Client: My target is the glycine cleavage system transcriptional repressor, and I have a 69-residue minibinder.

Target: MQQLVLTVLGQDRPGLVEELSSVILDHHGNWLASNLSHLAGKFAGIVQVEVAEEHLKELQDALQQSPHLEIRIESGDKLANDTPECLNLAITGNDRPGIVQELAAVIRHKGANITHLTSKQQSAPNWGSPLFSAVATVTLPAGMQRDVVIDALESITPDVIVDIES

Starting design: SPFTPEWLRRRQLETMAQIRARLAAGDRDAARRLYITLRVLMQMYDLKGGDRAFYNEVLGFAEDYARNN

The predicted pose of the binder on its target:
Amino acid sequence: MQQLVLTVLGQDRPGLVEELSSVILDHHGNWLASNLSHLAGKFAGIVQVEVAEEHLKELQDALQQSPHLEIRIESGDKLANDTPECLNLAITGNDRPGIVQELAAVIRHKGANITHLTSKQQSAPNWGSPLFSAVATVTLPAGMQRDVVIDALESITPDVIVDIES
Amino acid sequence: SPFTPEWLRRRQLETMAQIRARLAAGDRDAARRLYITLRVLMQMYDLKGGDRAFYNEVLGFAEDYARNN
């Protein structure tokens, strides 16, 4: 079995996941995992696929013929069995240039790692500026207490509110 | 979301108390940082449809702080 990692990019339109999944299925691929989103009129993300060696070229050729998606195909590694302890953080604050970089720098400086991030600007019609809202999945170094990261994020900038997302 | 109206109400009360304590101690820089925090909490509370009487009380506090500091 061969491991493939697909990156996909295209104009957002109905049926892209159905089209992509049909090509993979029809050419003996197994869709193992994915992160896909629409954002700003685009559809993009990453898909992990497994396929037997005898079907590899057939699947790759079919993916390259996609009419609606630009697809880059890389060989993939098998997933690790162990994952570090992770923490889901809810973050809200003033939306301003550099907010994502500031938050990411604090997390990295503590030795933690962001493995997943979703964010948006949230309208605040009774107020002069919008809010930044995010959910981040963060892996912690062994032995680090969760409050260390939360306190660090709030200590560097007073306009950011952080708590655990569940 | 952990940011319920009840959570936000508690955080606003705590932040106002901290502002008062820092001003009493003469630590104007710490009070100013807490005021920034309070403004964000007020926005979040407003967006979540928080109680209007409580919101107006906090707004009065914030306006008084801004006038005097």

How does it sit?

Consultant: Every structure and binding effect here is predicted, and none is measured. The binder's Pro2 and Phe3, in its opening loop, and Trp7, on helix 1, cover the target's strands around Ala90, Ile161 and Asp163. Helix 2 runs from the target's Pro158, past Ile161, to its Trp127 loop. This design is our baseline.

Client: Does F3Q+Q43S+Y55W improve or worsen binding?

Consultant: It is predicted to worsen it greatly, with no reliable pose. Glutamine replaces the binder's Phe3 ring on the strands, while Gln43 and helix 3's Tyr55 both change beside target Trp127. Lost packing at either site could be responsible.

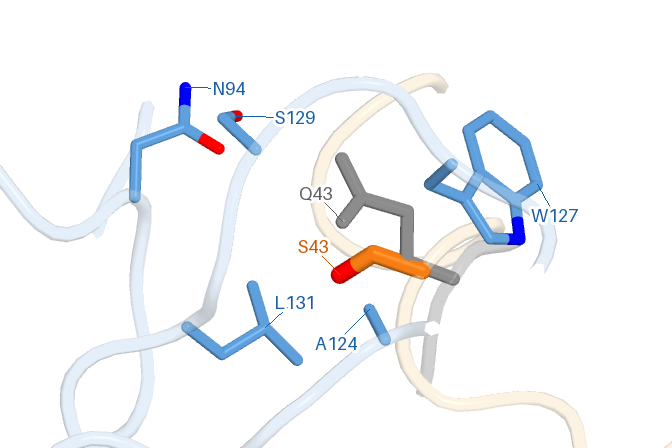
Q43S overlaid on the earlier pose, with the old side chain gray, the new orange, and target residues, including Trp127 and Leu131, blue. Here and below, any dashes link polar atoms that lie close in one sampled model; some don't hold up in repeat predictions, and the text doesn't count them.

Client: Estimate whether I36Y+R39K+Q43L improves, impairs or maintains binding.

Consultant: Likely impairs. On helix 2, Leu43 keeps glutamine's partners, but Tyr36 only grazes the target's Pro158 and Asp159, and Lys39 hardly reaches its Trp127. The original side chains rested against both patches.

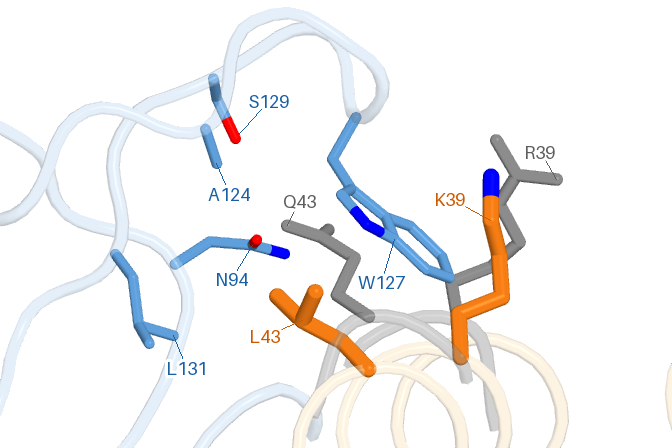
Q43L+R39K near target Trp127 and Leu131.

Client: Would R39L+Q43V+D46I hurt how this binder sticks?

Consultant: Yes, it's predicted to hurt badly, leaving placement uncertain. The binder's polar residues around target Trp127 become hydrophobic, and isoleucine cannot reproduce Asp46's hydrogen bonds to that loop.

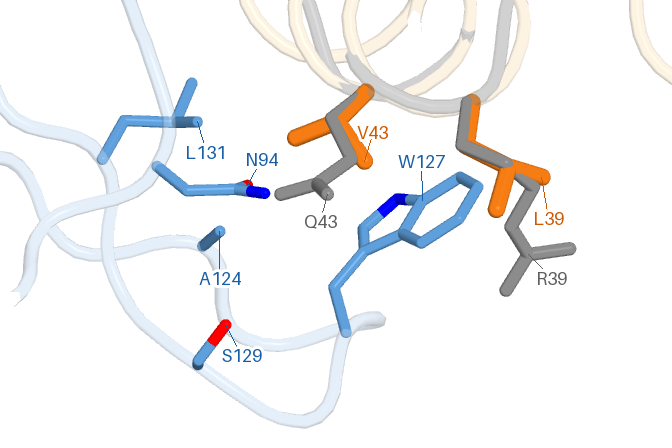
Q43V+R39L overlaid on the earlier pose, near target Trp127.

Client: Can you tell me whether S1D+V40L+Q43K improves or worsens binding?

Consultant: Worsens it, in the prediction, and the pose changes. Binder Leu40 reaches target Trp127 and Leu131, while Lys43 leaves them for the target's Glu154 and Val160 backbone. Asp1, at the binder's tip, finds no lasting partner.

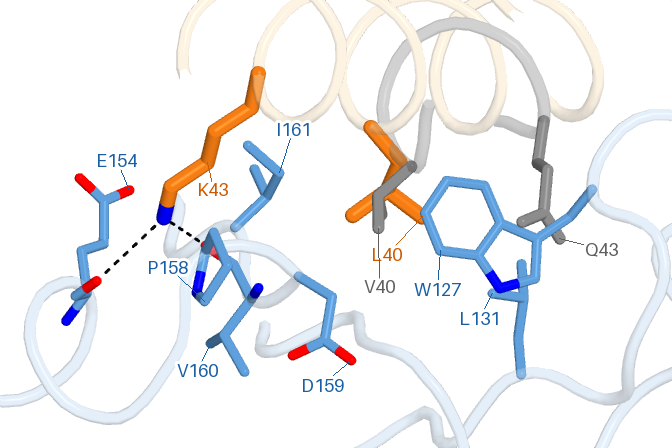
V40L+Q43K with target Trp127, Glu154 and Val160.

Client: Would you expect S1Y+R39H+V40T to improve, impair or maintain binding?

Consultant: Likely maintains, so the baseline stays. The binder's Tyr1 gains hydrogen bonds to target Thr92 and Ser133, Thr40 adds one to the target's Asp159 backbone, and His39 still meets target Trp127. The extra contacts bring no evident benefit.

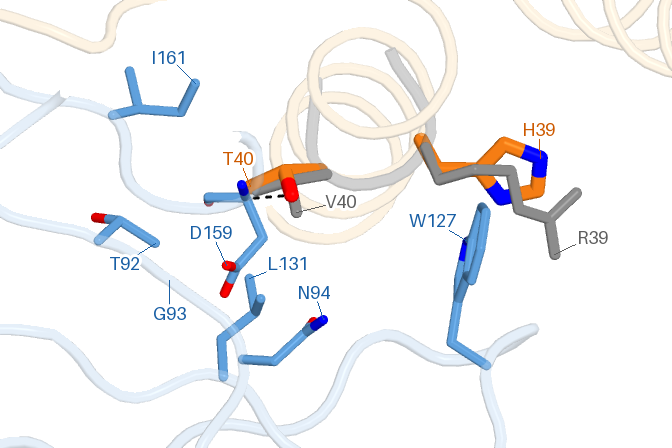
V40T+R39H near target Trp127 and Asp159.

Client: Would L41V+D46P+L47T hurt binding?

Consultant: Yes, a large loss is predicted, without a dependable pose. The binder's leucines against target Ile161 and Gln122 shrink. Proline also removes Asp46's hydrogen-bonding side chain and may distort helix 2.

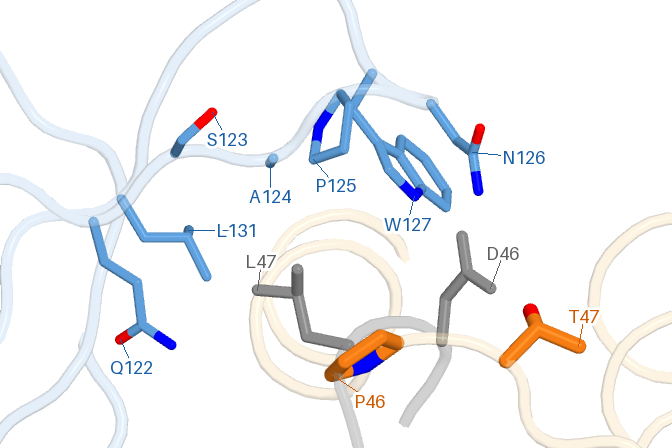
L47T+D46P overlaid on the earlier pose, near target Gln122 and Asn126.

Client: Does R11I+M44Y+L47V improve or worsen binding?

Consultant: It should worsen it sharply, and no clear arrangement emerges. Binder Met44 lies against target Thr92 and Ile161, where a rigid tyrosine may not fit, though the changes at binder positions 11 and 47 could contribute.

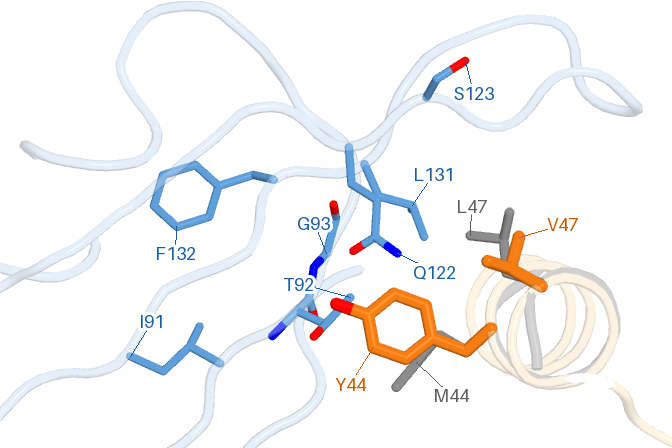
M44Y+L47V overlaid on the earlier pose, near target Thr92 and Gln122.

Client: Estimate the effect of V40I+Q43K+L47V on binding.

Consultant: Likely impairs it severely. These helix 2 positions face the target's Ile161, Trp127 and Gln122, respectively. The mutant cannot be placed reliably, so contacts offer no explanation.

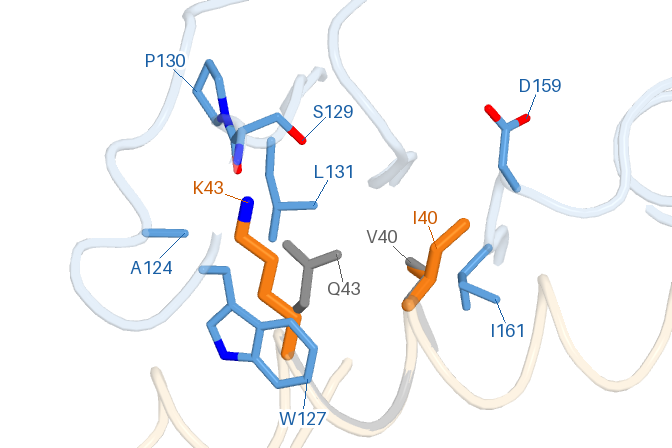
Q43K+V40I overlaid on the earlier pose, near target Trp127 and Ile161.

Client: Would W7Y+Q43K+L47V hurt how it sticks?

Consultant: No, it's predicted to help, and this mutant becomes the baseline. Binder Tyr7 preserves the hydrogen bond to target Asp163. Lys43 keeps glutamine's packing, and its longer side chain adds hydrogen bonds to the target's Asn94, Ser129 and Pro130 backbone. Val47 trades target Gln122 for the hydrophobic Ala124 and Leu131. The previous mutant also carried Q43K+L47V, so that pair's value apparently depends on binder positions 7 and 40.

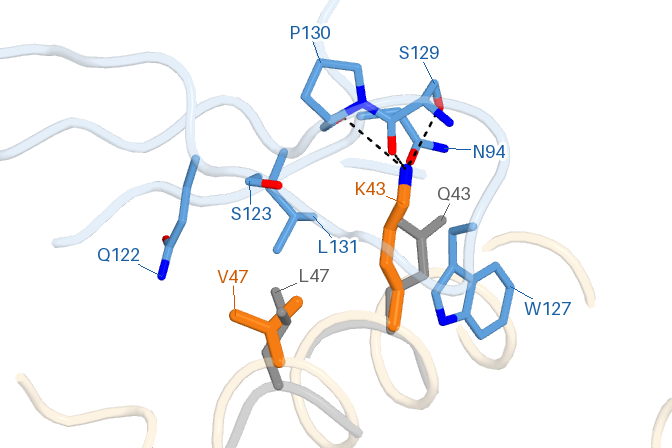
Q43K+L47V near target Asn94, Ser129 and Leu131.

Client: Does Y7L+R11K+I36L improve or worsen binding from there?

Consultant: Worsens it considerably, by prediction, with no convincing pose. Leucine cannot make binder Tyr7's hydrogen bond to target Asp163. The subtler swaps near the target's Ile161 and Pro158 may also matter.

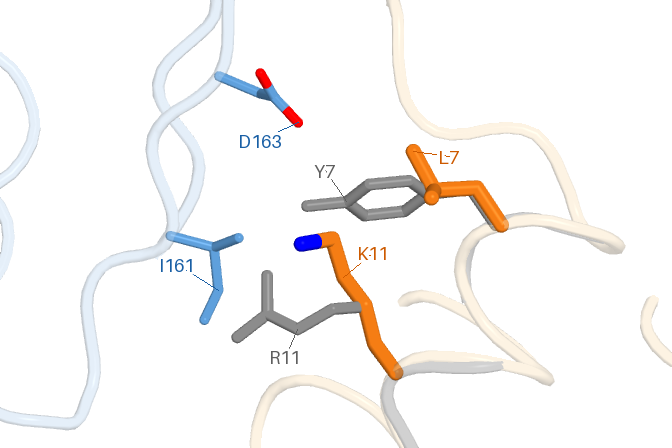
R11K+Y7L overlaid on the earlier pose, near target Ile161 and Asp163.

Client: Is S1T+R33D+V47T likely to improve, impair or maintain binding?

Consultant: Likely impairs it greatly, leaving the pose unresolved. Replacing binder Arg33, beside target Pro158, puts negative charge near an already acidic stretch. Threonine at binder position 47 also brings polarity to a hydrophobic contact. Either could be costly.

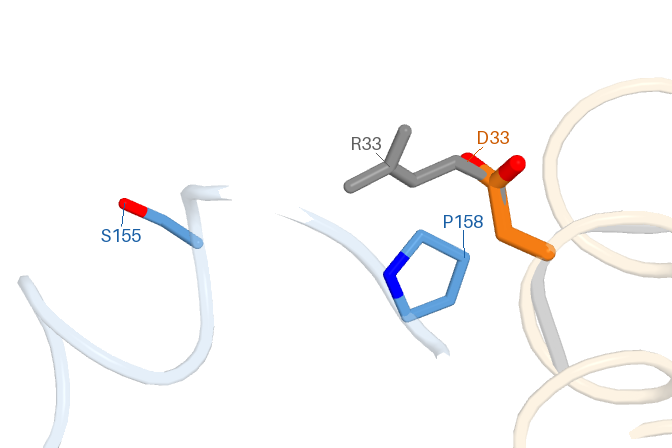
R33D overlaid on the earlier pose, near target Ser155 and Pro158.

Client: Would R28S+M42L+V47A hurt binding?

Consultant: Yes, it's expected to hurt a lot, and placement is unreliable. Binder Arg28 has no regular partner, but Met42 rests on target Trp127, and Val47 on target Ala124 and Leu131. Shorter replacements may leave gaps.

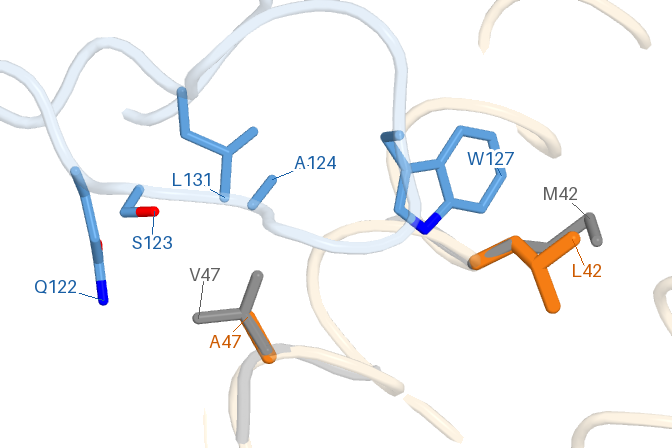
V47A+M42L overlaid on the earlier pose, near target Trp127 and Leu131.

Client: Can you tell me whether R11P+R33P+K43M improves or worsens binding?

Consultant: The prediction is much worse, with no settled pose. Prolines may disrupt helices 1 and 2, and methionine lacks the amino group through which binder Lys43 bonds to target Asn94 and Ser129.

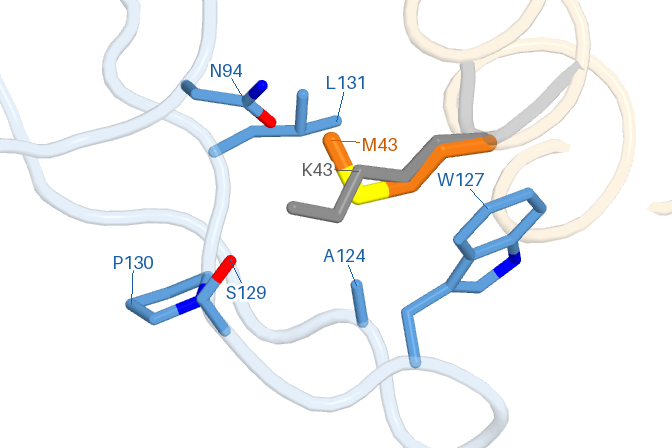
K43M overlaid on the earlier pose, near target Asn94 and Ser129.

Client: Estimate whether P2V+T37R+V40F improves, impairs or maintains binding.

Consultant: Likely improves, and all three mutations join the baseline. Binder Thr37 bonded to the target's Pro158 backbone. Arg37 also reaches the backbone of target Glu154, Thr157 and Val160, and forms a salt bridge with Glu154. Phe40 extends beyond valine's contact with target Asp159 to Gly93, Asn94, Trp127 and Ile161. Arginine plausibly suits the backbone oxygens while the ring fills spare room, though neither is tested alone.

Elsewhere, binder Arg11 gains a salt bridge to target Glu154, Val2 retains only target Glu165, and the binder's Tyr7 loses its hydrogen bond.

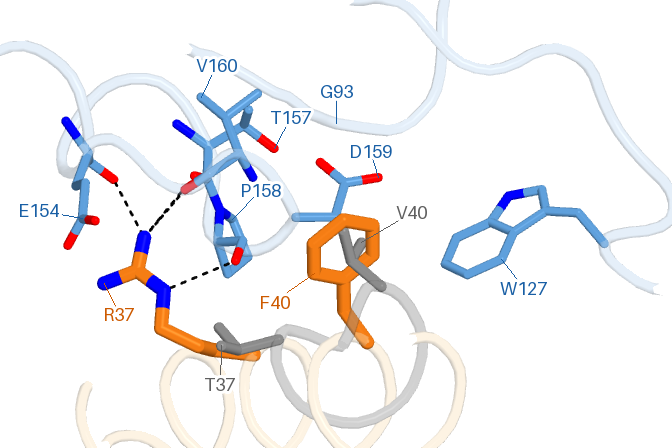
V40F+T37R near target Trp127, Glu154 and Pro158.

Client: Would V2I+F3L+K43R hurt how it sticks?

Consultant: Yes, it's predicted to hurt greatly. Binder Phe3 spans the target's Ala90 to Thr92, Ile161 and Val162, whereas leucine keeps only Thr92. Ile2 moves onto those strands, and Arg43 preserves lysine's contacts with target Trp127. Losing the ring seems the likeliest cause.

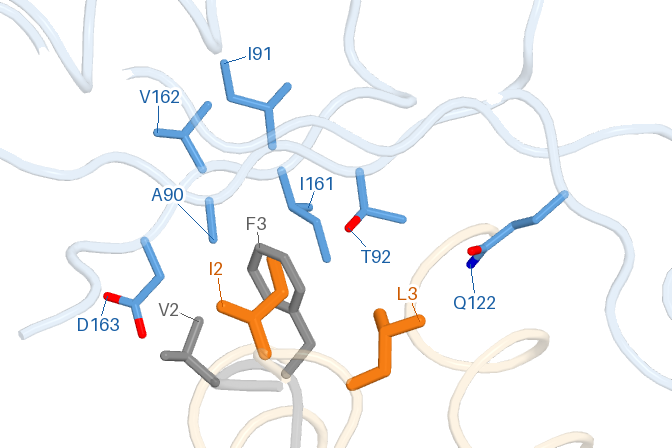
F3L+V2I near target Ala90, Thr92 and Ile161.

Client: Does V2H+R37F+F40Y improve or worsen binding?

Consultant: Modelled binding is far worse, with no trustworthy pose. Phenylalanine cannot supply binder Arg37's hydrogen bonds or salt bridge, and Tyr40 may bury a hydroxyl unfavorably. The part played by His2 in the binder's loop is unclear.

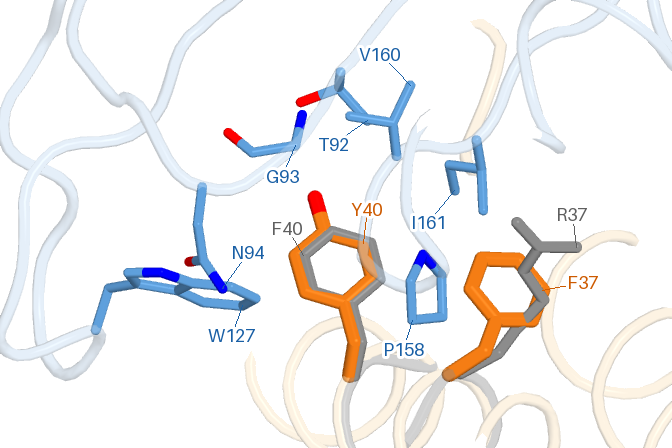
R37F+F40Y overlaid on the earlier pose, near target Gly93 and Pro158.

Client: What do you estimate for I36V+R52P+A62L?

Consultant: It likely maintains binding, and the baseline stays. Binder Val36 still meets target Pro158, while positions 52 and 62, on helix 3, have no persistent target contact before or after.

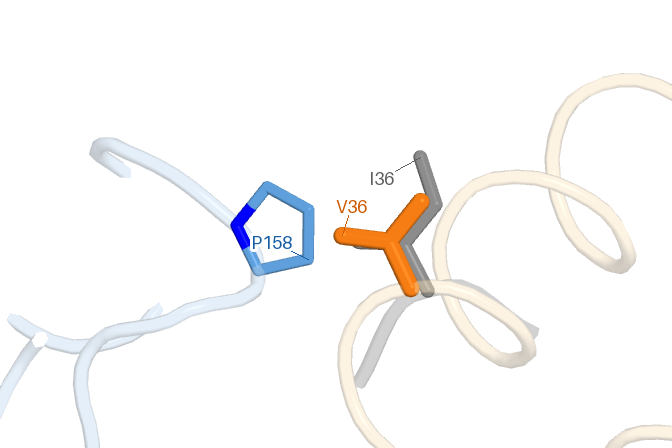
I36V beside target Pro158.

Client: Would R10M+F40M+V47I hurt binding?

Consultant: No, likely no real effect, so it isn't carried forward. Binder Met40 keeps target Gly93, Asp159 and Ile161, suggesting a flexible hydrophobic chain can replace the ring. Ile47 exchanges target Asn126 and Trp127 for Ala124 and Leu131, and Met10 loses a marginal contact with target Asp163.

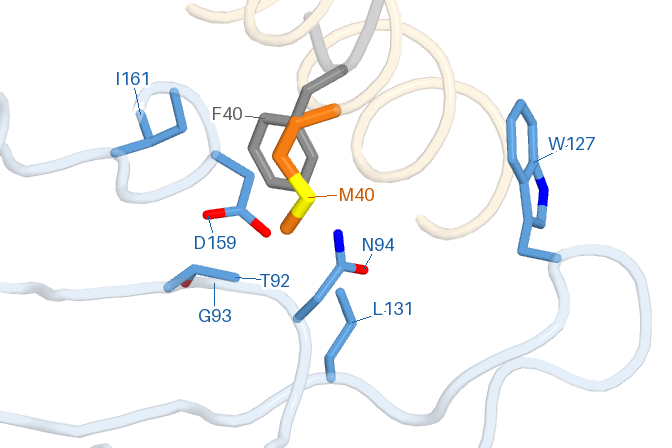
F40M near target Gly93, Asp159 and Ile161.

Client: Does F3H+R11A+K43L improve or worsen binding?

Consultant: It is predicted to worsen it severely, leaving no credible pose. The binder's ring at position 3 becomes more polar, Ala11 cannot form a salt bridge with target Glu154, and Leu43 cannot hydrogen-bond to the target's Trp127 backbone. Their separate costs are unknown.

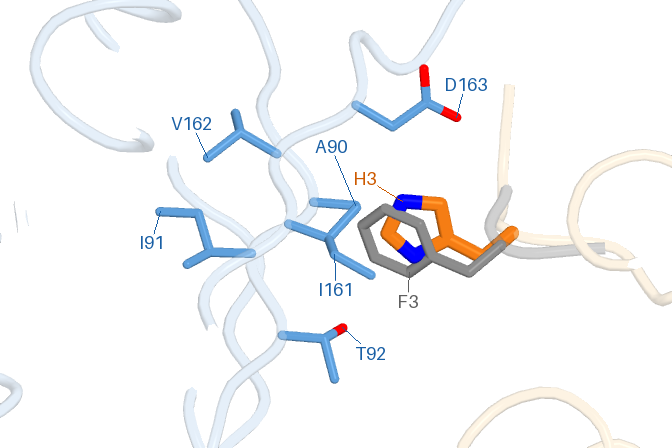
F3H overlaid on the earlier pose, near target Ala90 and Ile161.

Client: Which design comes out best?

Consultant: The one carrying P2V+W7Y+T37R+V40F+Q43K+L47V. Its predicted binding is far better than the starting design's, with a confidently modelled interface.

Final design: SVFTPEYLRRRQLETMAQIRARLAAGDRDAARRLYIRLRFLMKMYDVKGGDRAFYNEVLGFAEDYARNN

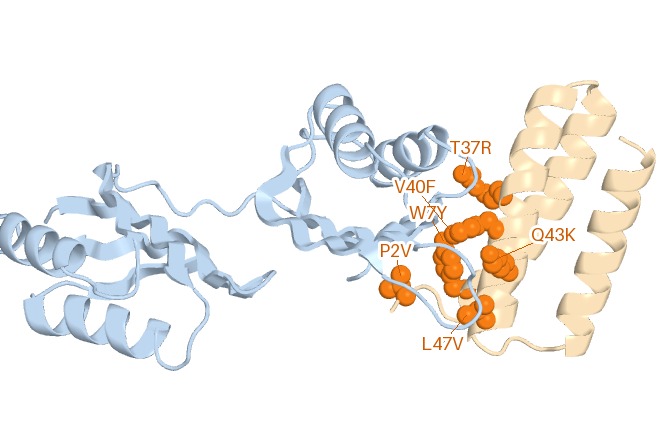
The final complex, with the target pale blue, the binder pale orange and side chains differing from the start as orange spheres.

Client: What does this target want from a binder?

Consultant: The predictions favor hydrophobic cover of its strands, flanked by long, positively charged side chains, although grouped mutations make each assignment an inference. On the binder, that means phenylalanine at 3, phenylalanine or methionine at 40, and Leu41 and Met44 alongside. Arg37 and Arg11 pair with target Glu154, Tyr7 rests on target Asp163, and Lys43 holds the target's Trp127 loop. Valine or isoleucine suits binder positions 36 and 47.

The predictions disfavor mutants that replace the binder's Phe3 or Arg37, put proline in the contacting helices, make position 43 hydrophobic, place aspartate at 33, or put alanine or threonine at 47.